# Designing a minibinder for a PIN domain-containing protein

The target is a PIN domain-containing protein.

Target sequence: MKSKKIILIDADVVSHFITGGAITLLPTIFKNKIKILDKVYDELSKFRNKKAEVDNLLRFKLIEKIDFPEENHEIRKEYMHIKKVMFKGDGEAACLAVVRKTKDILASSNLRDIASYCKMHELDYLTTMDFLCEAKTKNIMSETDCDNFIKRVKDAGSKLPVNSMKDYNCKS

Starting binder: MRRLTDGEYDAFLARLQEAFPILKRFEGSSQAELLAERIFAARGVDDSREATVAHADEILSNLR

Co-folded model of the target and the binder:
Amino acid sequence: MKSKKIILIDADVVSHFITGGAITLLPTIFKNKIKILDKVYDELSKFRNKKAEVDNLLRFKLIEKIDFPEENHEIRKEYMHIKKVMFKGDGEAACLAVVRKTKDILASSNLRDIASYCKMHELDYLTTMDFLCEAKTKNIMSETDCDNFIKRVKDAGSKLPVNSMKDYNCKS
Amino acid sequence: MRRLTDGEYDAFLARLQEAFPILKRFEGSSQAELLAERIFAARGVDDSREATVAHADEILSNLR
């Protein structure tokens, strides 16, 4: 495929970058354009501080908000199926249903269910740790910057698979 | 439409860094330049060195 895939980003990765103190760097890490579904935006907007951070990115066009394609019967059917069978929130189910059709890259850190679904349907995905690995490789964030990010996320009560970059194999 | 001189581009980056002070907290490099590249690319300027005074003025108006 010659055209570059977009990254469709789920609320958990956005939240990790806000809590980790690196949301401004999020759109600089990969060259792929980042898009956010209205359903994911609505989920984040329930929190005033998260809405403010996302709105700032939108204002500078660093990310693009798109509508869930309600008129697409196949996508809507898959969205409803995922919600029923996997008990996923609206944003996560919407992202999975959309990327299943478009074959774009999903950014999500719910590895257990996301990895299985994406492997089954041959979909590419990136986790928060994949973003940190790339930022470190490109020297956008040092190893110390990444470790501080991880600490902030975990101190706020969110889950990441490691306590430091040294414990994570970026090649995996 | 007049392109930014190198000095004007550097001043623009300094304004971005002032508006996004969190960028100073990172030990990594090129954050302001990478951010500028993304901001200009969103406006159809794929090479930030081709950015014009008009592009910079529009973006700075969003910084208040």

Every structure and outcome described here is a computed prediction, and none has been checked by experiment.

## Helix 3 of the binder

Q: The first step changes A to I at position 42, where the binder's alanine rests against target K61. Is the variant predicted to bind more poorly than the starting design?

A: Yes, far more poorly, so the starting design remains the current lead. No reliable binding pose emerges. The branched isoleucine may need more room than this spot offers.

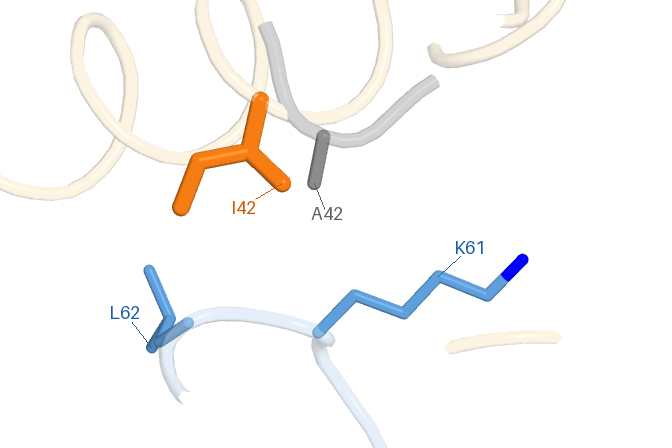
A to I at position 42, with the old side chain gray, the new one orange, and target K61 and L62 blue. Only one of the repeated predictions is pictured each time, with dashes for its possible hydrogen bonds; the text goes by what most predictions agree on, which may be fewer bonds.

Q: Binder L34 lies against target T28 and I140. Is L to D at position 34 enhancing, neutral or detrimental for predicted affinity?

A: Strongly detrimental. The binder can no longer be placed with confidence, probably because a short, charged side chain is a poor partner for the nonpolar surface of target I140.

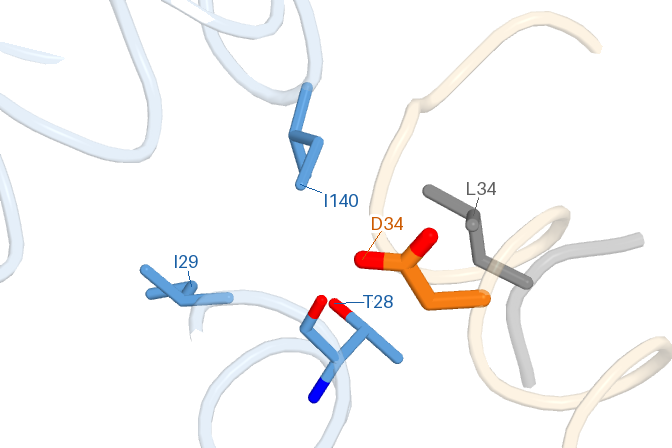
L to D at position 34, overlaid on the earlier pose, near target T28, I29 and I140.

Q: Consider I to M at position 39, where the isoleucine touches target F60 and L62. Does it raise, lower or preserve predicted binding?

A: It raises it greatly, and the variant becomes the current lead. Methionine touches the same residues, and binder R43 gains a contact with target K61. An unbranched, flexible chain may fit this hydrophobic patch more comfortably.

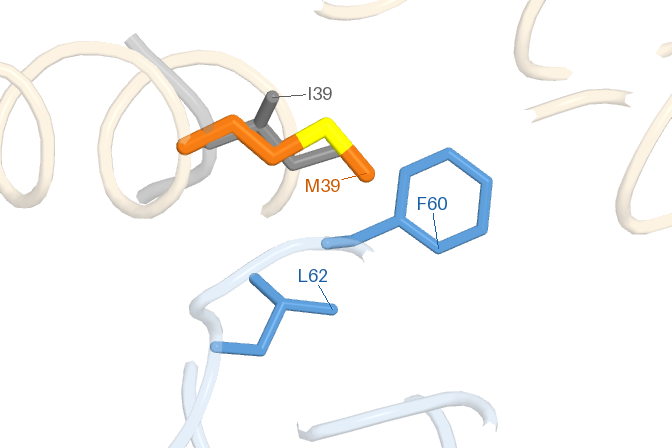
I to M at position 39, beside target F60 and L62.

## Helix 2, its flanking loops and the hydrophobic patches

Q: Binder L23 touches target T24 and L25, while binder E27 hydrogen-bonds to target S142 and D145 and touches T144. Which way does affinity shift with L to F at position 23 plus E to F at position 27?

A: Sharply downward, the prediction says. Binder F23 meets target F60 instead, F27 finds no lasting partner, and binder G28 and S29 lose hydrogen bonds to target D145 and N139. The loop seems dislodged, though neither mutation can be blamed alone.

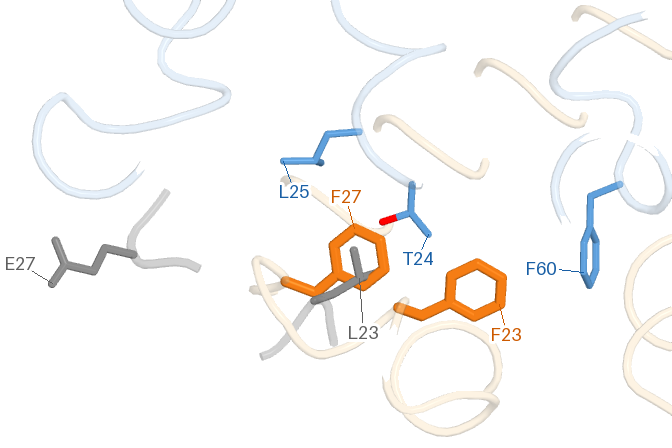
L to F at position 23 and E to F at position 27, with the old binder overlaid on the new pose, near target T24, L25 and F60.

Q: Binder M39 sits against target F60 and L62. Would you call M to Q at position 39 a gain or a loss for binding?

A: A large predicted loss, with no dependable pose. Glutamine is similar to methionine in length and flexibility, so its polar amide is the likely problem on this greasy patch.

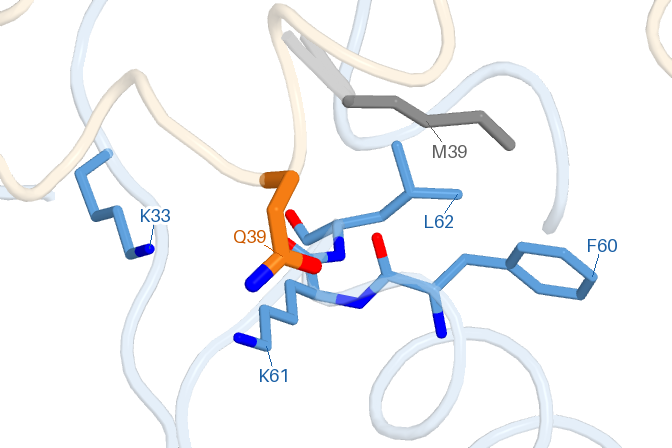
M to Q at position 39, overlaid on the earlier pose, near target F60, K61 and L62.

Q: Binder F20 touches target T24 and F60, and binder F26 covers target A22, L25, M141 and D145. Does the design bind better with F to Y at position 20 and F to R at position 26?

A: No, it is predicted to bind far worse, and its placement becomes uncertain. Both mutations bring polar groups to largely nonpolar contacts, and either could be responsible.

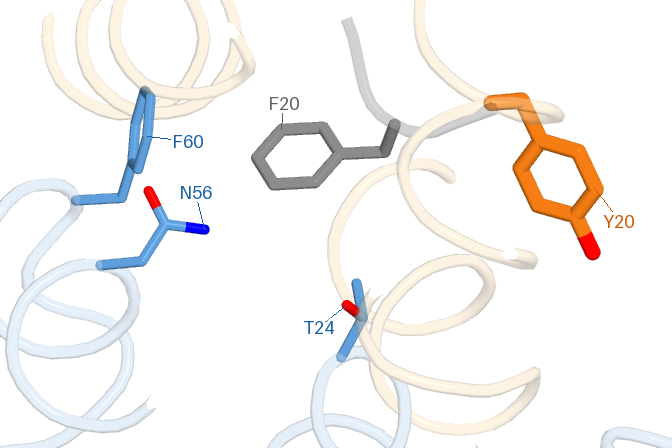
F to Y at position 20, overlaid on the earlier pose, near target T24, N56 and F60.

Q: A colleague expects weaker binding from L to Q at position 23, where the leucine meets target T24 and L25. Does the prediction agree?

A: Yes, modelled binding is much weaker. Glutamine makes no stable contact, and binder E27, G28 and S29 each lose an interaction. The leucine's hydrophobic contact probably helps hold the following loop in place.

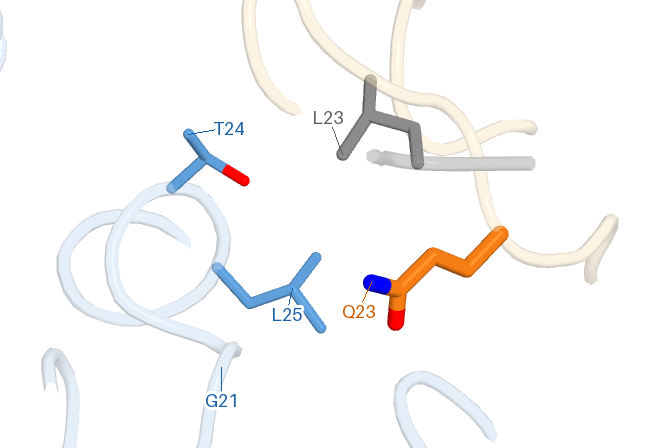
L to Q at position 23, near target G21, T24 and L25.

Q: This step replaces the ring lying on target A22, L25, M141 and D145. How would you classify F to Q at position 26: enhancing, neutral or detrimental?

A: Detrimental to predicted affinity. Glutamine does not settle on the target, and neighbouring binder E27 loses its hydrogen bonds to target S142 and D145. A nonpolar side chain here seems to anchor the loop.

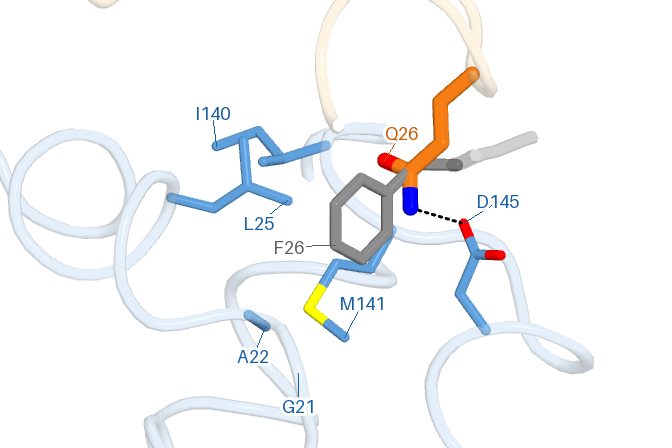
F to Q at position 26, near target A22, L25, M141 and D145.

## The binder's loops and helix 4

Q: Consider F to W at position 26 with N to Y at position 62. The phenylalanine covers target A22, L25, M141 and D145; the asparagine touches target R59 and F60, with a backbone hydrogen bond to R59. Does the pair raise, lower or preserve binding?

A: It lowers predicted binding greatly. Tyrosine keeps the asparagine's contacts, but tryptophan loses target A22, and binder G28 and S29 lose backbone hydrogen bonds. The larger ring may crowd the loop, although the mutations are not tested separately.

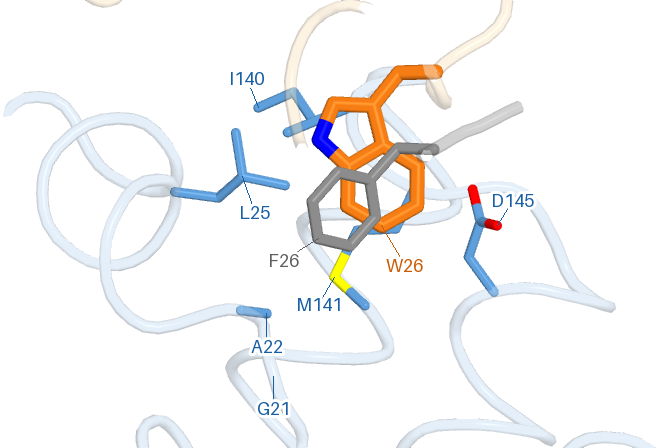
F to W at position 26, near target A22, L25, M141 and D145.

Q: Binder D46 sits in the loop after helix 3, with no persistent target contact. In which direction does D to Y at position 46 move affinity?

A: Steeply downward in the prediction, with no trustworthy pose. Interface contacts do not explain this; the aspartate may support the binder's own fold.

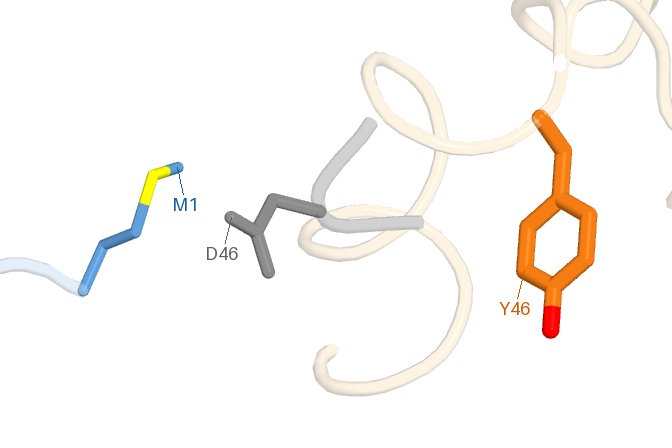
D to Y at position 46, overlaid on the earlier pose, with target M1.

Q: Binder F26 still lies on target A22, L25, M141 and D145, and binder N62 on target R59 and F60. Is F to M at position 26 with N to L at position 62 a gain or a loss, in your view?

A: A predicted gain, and both mutations join M39 in the current lead. Methionine keeps the ring's partners except target M141, leucine keeps the asparagine's, and binder I22 now reaches target T24. Methionine's flexibility may help, as may a nonpolar leucine beside target F60, but the credit cannot be divided.

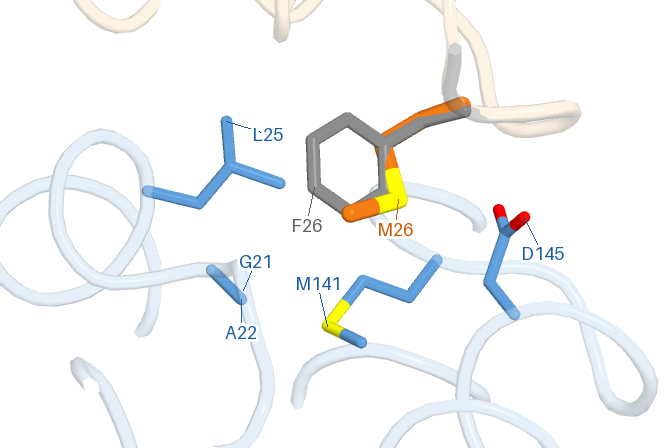
F to M at position 26, near target A22, L25, M141 and D145.

Q: Binder E27 hydrogen-bonds to target S142, touches T144 and bonds through its backbone to D145, whose negative charge lies near its own. Does the design bind better with E to N at position 27?

A: No, predicted binding is worse. Asparagine bonds to the backbone of target N139 instead, and binder G28 and S29 lose their hydrogen bonds. Losing that network apparently outweighs any relief from charge repulsion.

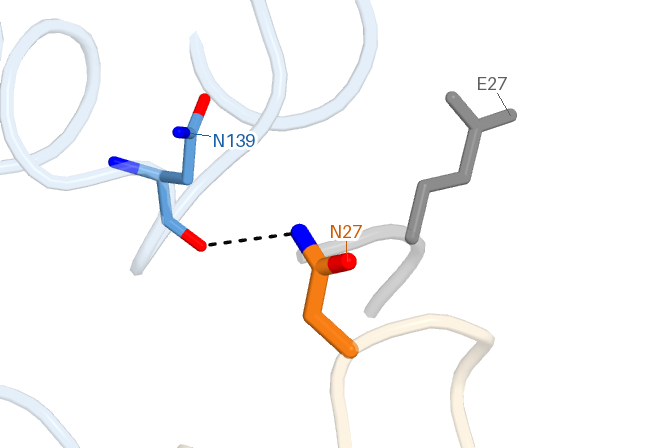
E to N at position 27, with the old binder overlaid on the new pose, beside target N139.

## Along helices 3 and 4

Q: Binder A42 rests on target K61. Is it true, as a colleague thinks, that A to G at position 42 binds more poorly than the current lead?

A: No, it is predicted to bind more strongly and becomes the current lead. Glycine only grazes target K61, while binder E27 gains contact with target D145. Glycine usually destabilizes helices, but here it may allow a closer approach, which also fits the result with isoleucine.

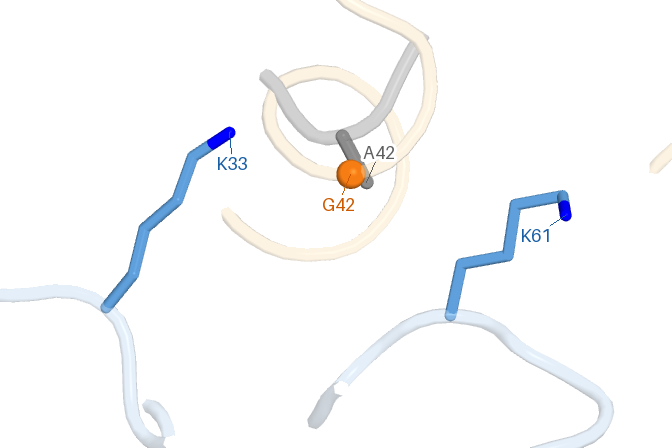
A to G at position 42, near target K33 and K61.

Q: Binder Q31 touches target L25 and hydrogen-bonds to the backbone of target I140; binder L62 lies on target R59 and F60. Is Q to F at position 31 with L to A at position 62 enhancing, neutral or detrimental?

A: Strongly detrimental to predicted binding, leaving no convincing pose. Phenylalanine cannot make the glutamine's hydrogen bond, and alanine offers less surface than leucine. Either could matter.

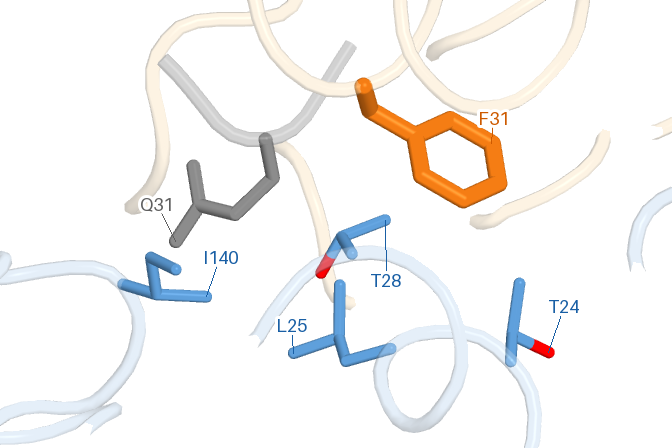
Q to F at position 31, overlaid on the earlier pose, near target L25, T28 and I140.

Q: Consider R to D at position 38 with L to I at position 63. The arginine hydrogen-bonds to the backbone of target P27, F30 and K31, and the leucine touches target F60. Is binding raised, lowered or preserved?

A: Predicted binding is greatly lowered, and the pose is unresolved. Aspartate lacks arginine's reach and hydrogen-bond donors, a plausible cause, though isoleucine's different branching may contribute.

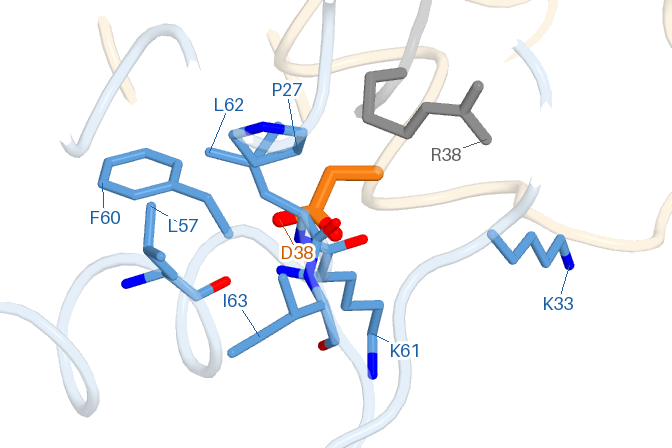
R to D at position 38, overlaid on the earlier pose, near target P27, K33 and L62.

## Around target D145 and R59

Q: Binder E27 lies along target S142, T144 and D145, with hydrogen bonds to S142 and D145. Which way do you predict E to A at position 27 shifts affinity?

A: Downward; computed affinity drops. Alanine keeps only the backbone bond to target D145, and binder G28 loses its own. The glutamate side chain appears to help fasten the loop.

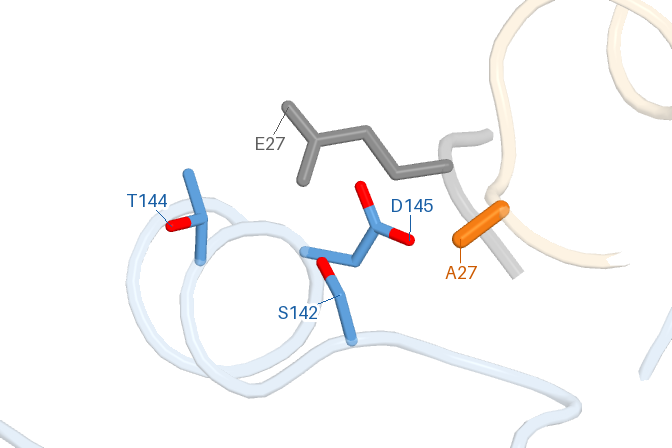
E to A at position 27, near target S142, T144 and D145.

Q: E to G at position 27 removes that same side chain from target S142, T144 and D145 entirely. Would you judge it a gain or a loss?

A: A predicted loss. Glycine holds no lasting contact, and binder G28 again loses its bond, although binder Q31 gains contacts with target N139 and I140. Added flexibility seems no substitute for the glutamate's interactions.

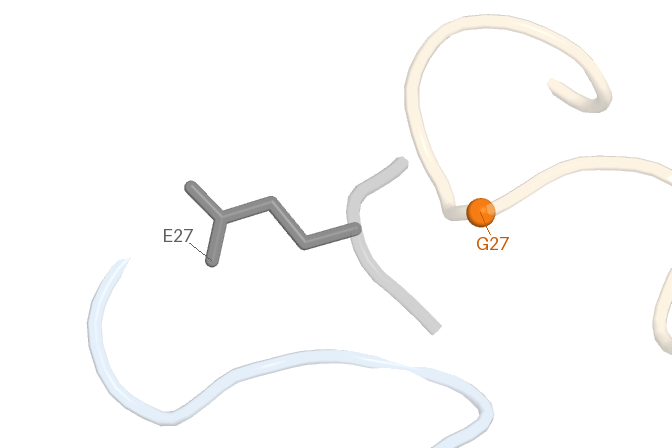
E to G at position 27, with the old binder overlaid on the new pose.

Q: Binder S29 hydrogen-bonds to target N139, and binder L62 touches target R59 and F60. Does the design bind better with S to L at position 29 and L to E at position 62?

A: No, far worse in the prediction. The new glutamate adds a salt bridge to target R59, but binder L29 loses its hold on the target and binder E27 loses its hydrogen bonds. Loop disruption probably outweighs the new charge pair, though neither mutation is isolated.

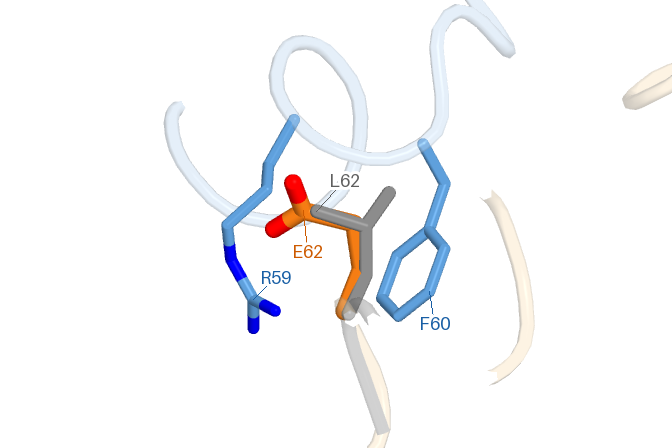
L to E at binder position 62, beside target R59 and F60.

Q: Binder M26 lies on target A22, L25 and D145. Does M to H at position 26 weaken binding, as a colleague suspects?

A: Yes, predicted binding is weaker. Histidine hydrogen-bonds to target D145 but gives up the nonpolar contacts, and binder E27 loses its hydrogen bonds. As with glutamine, a polar group seems a poor anchor here.

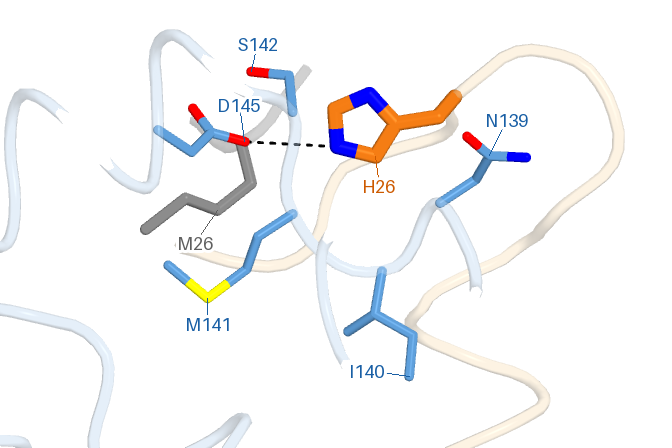
M to H at position 26, with the old binder overlaid on the new pose, near target M141, S142 and D145.

## What this target wants from a binder

The best design carries F to M at position 26, I to M at position 39, A to G at position 42 and N to L at position 62. It is predicted to bind far better than the starting design, with a confidently modelled interface.

Final binder: MRRLTDGEYDAFLARLQEAFPILKRMEGSSQAELLAERMFAGRGVDDSREATVAHADEILSLLR

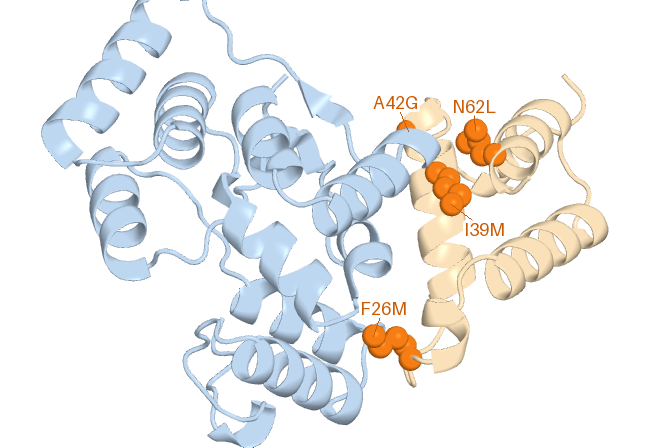
The final complex, with the target pale blue, the binder pale orange and the side chains that differ from the start as orange spheres.

The predictions favor nonpolar cover on two target patches. Around target F60 and L62, methionine at binder position 39 gives the clearest gain, alongside binder F20, L35, I59, L62 and L63. Around target A22, T24 and L25, they favor a nonpolar residue at binder position 26, with methionine's advantage seen only together with binder L62. They also favor keeping binder L34 against target T28 and I140, and binder L23, although the latter makes no steady contact in the final model.

Polar contacts appear to position these surfaces. The favored binder keeps E27, G28, S29 and Q31 hydrogen-bonded to the target stretch from N139 to D145, and R38 reaching the target backbone. Of these, only E27 is mutated alone, and it outperforms asparagine, alanine and glycine despite the nearby negative charge.

The predictions favor minimal bulk at binder position 42 and retaining D46. They argue against polar replacements at binder positions 23, 26, 34 and 39, and against gaining a new hydrogen bond or salt bridge at the expense of the loop's existing network.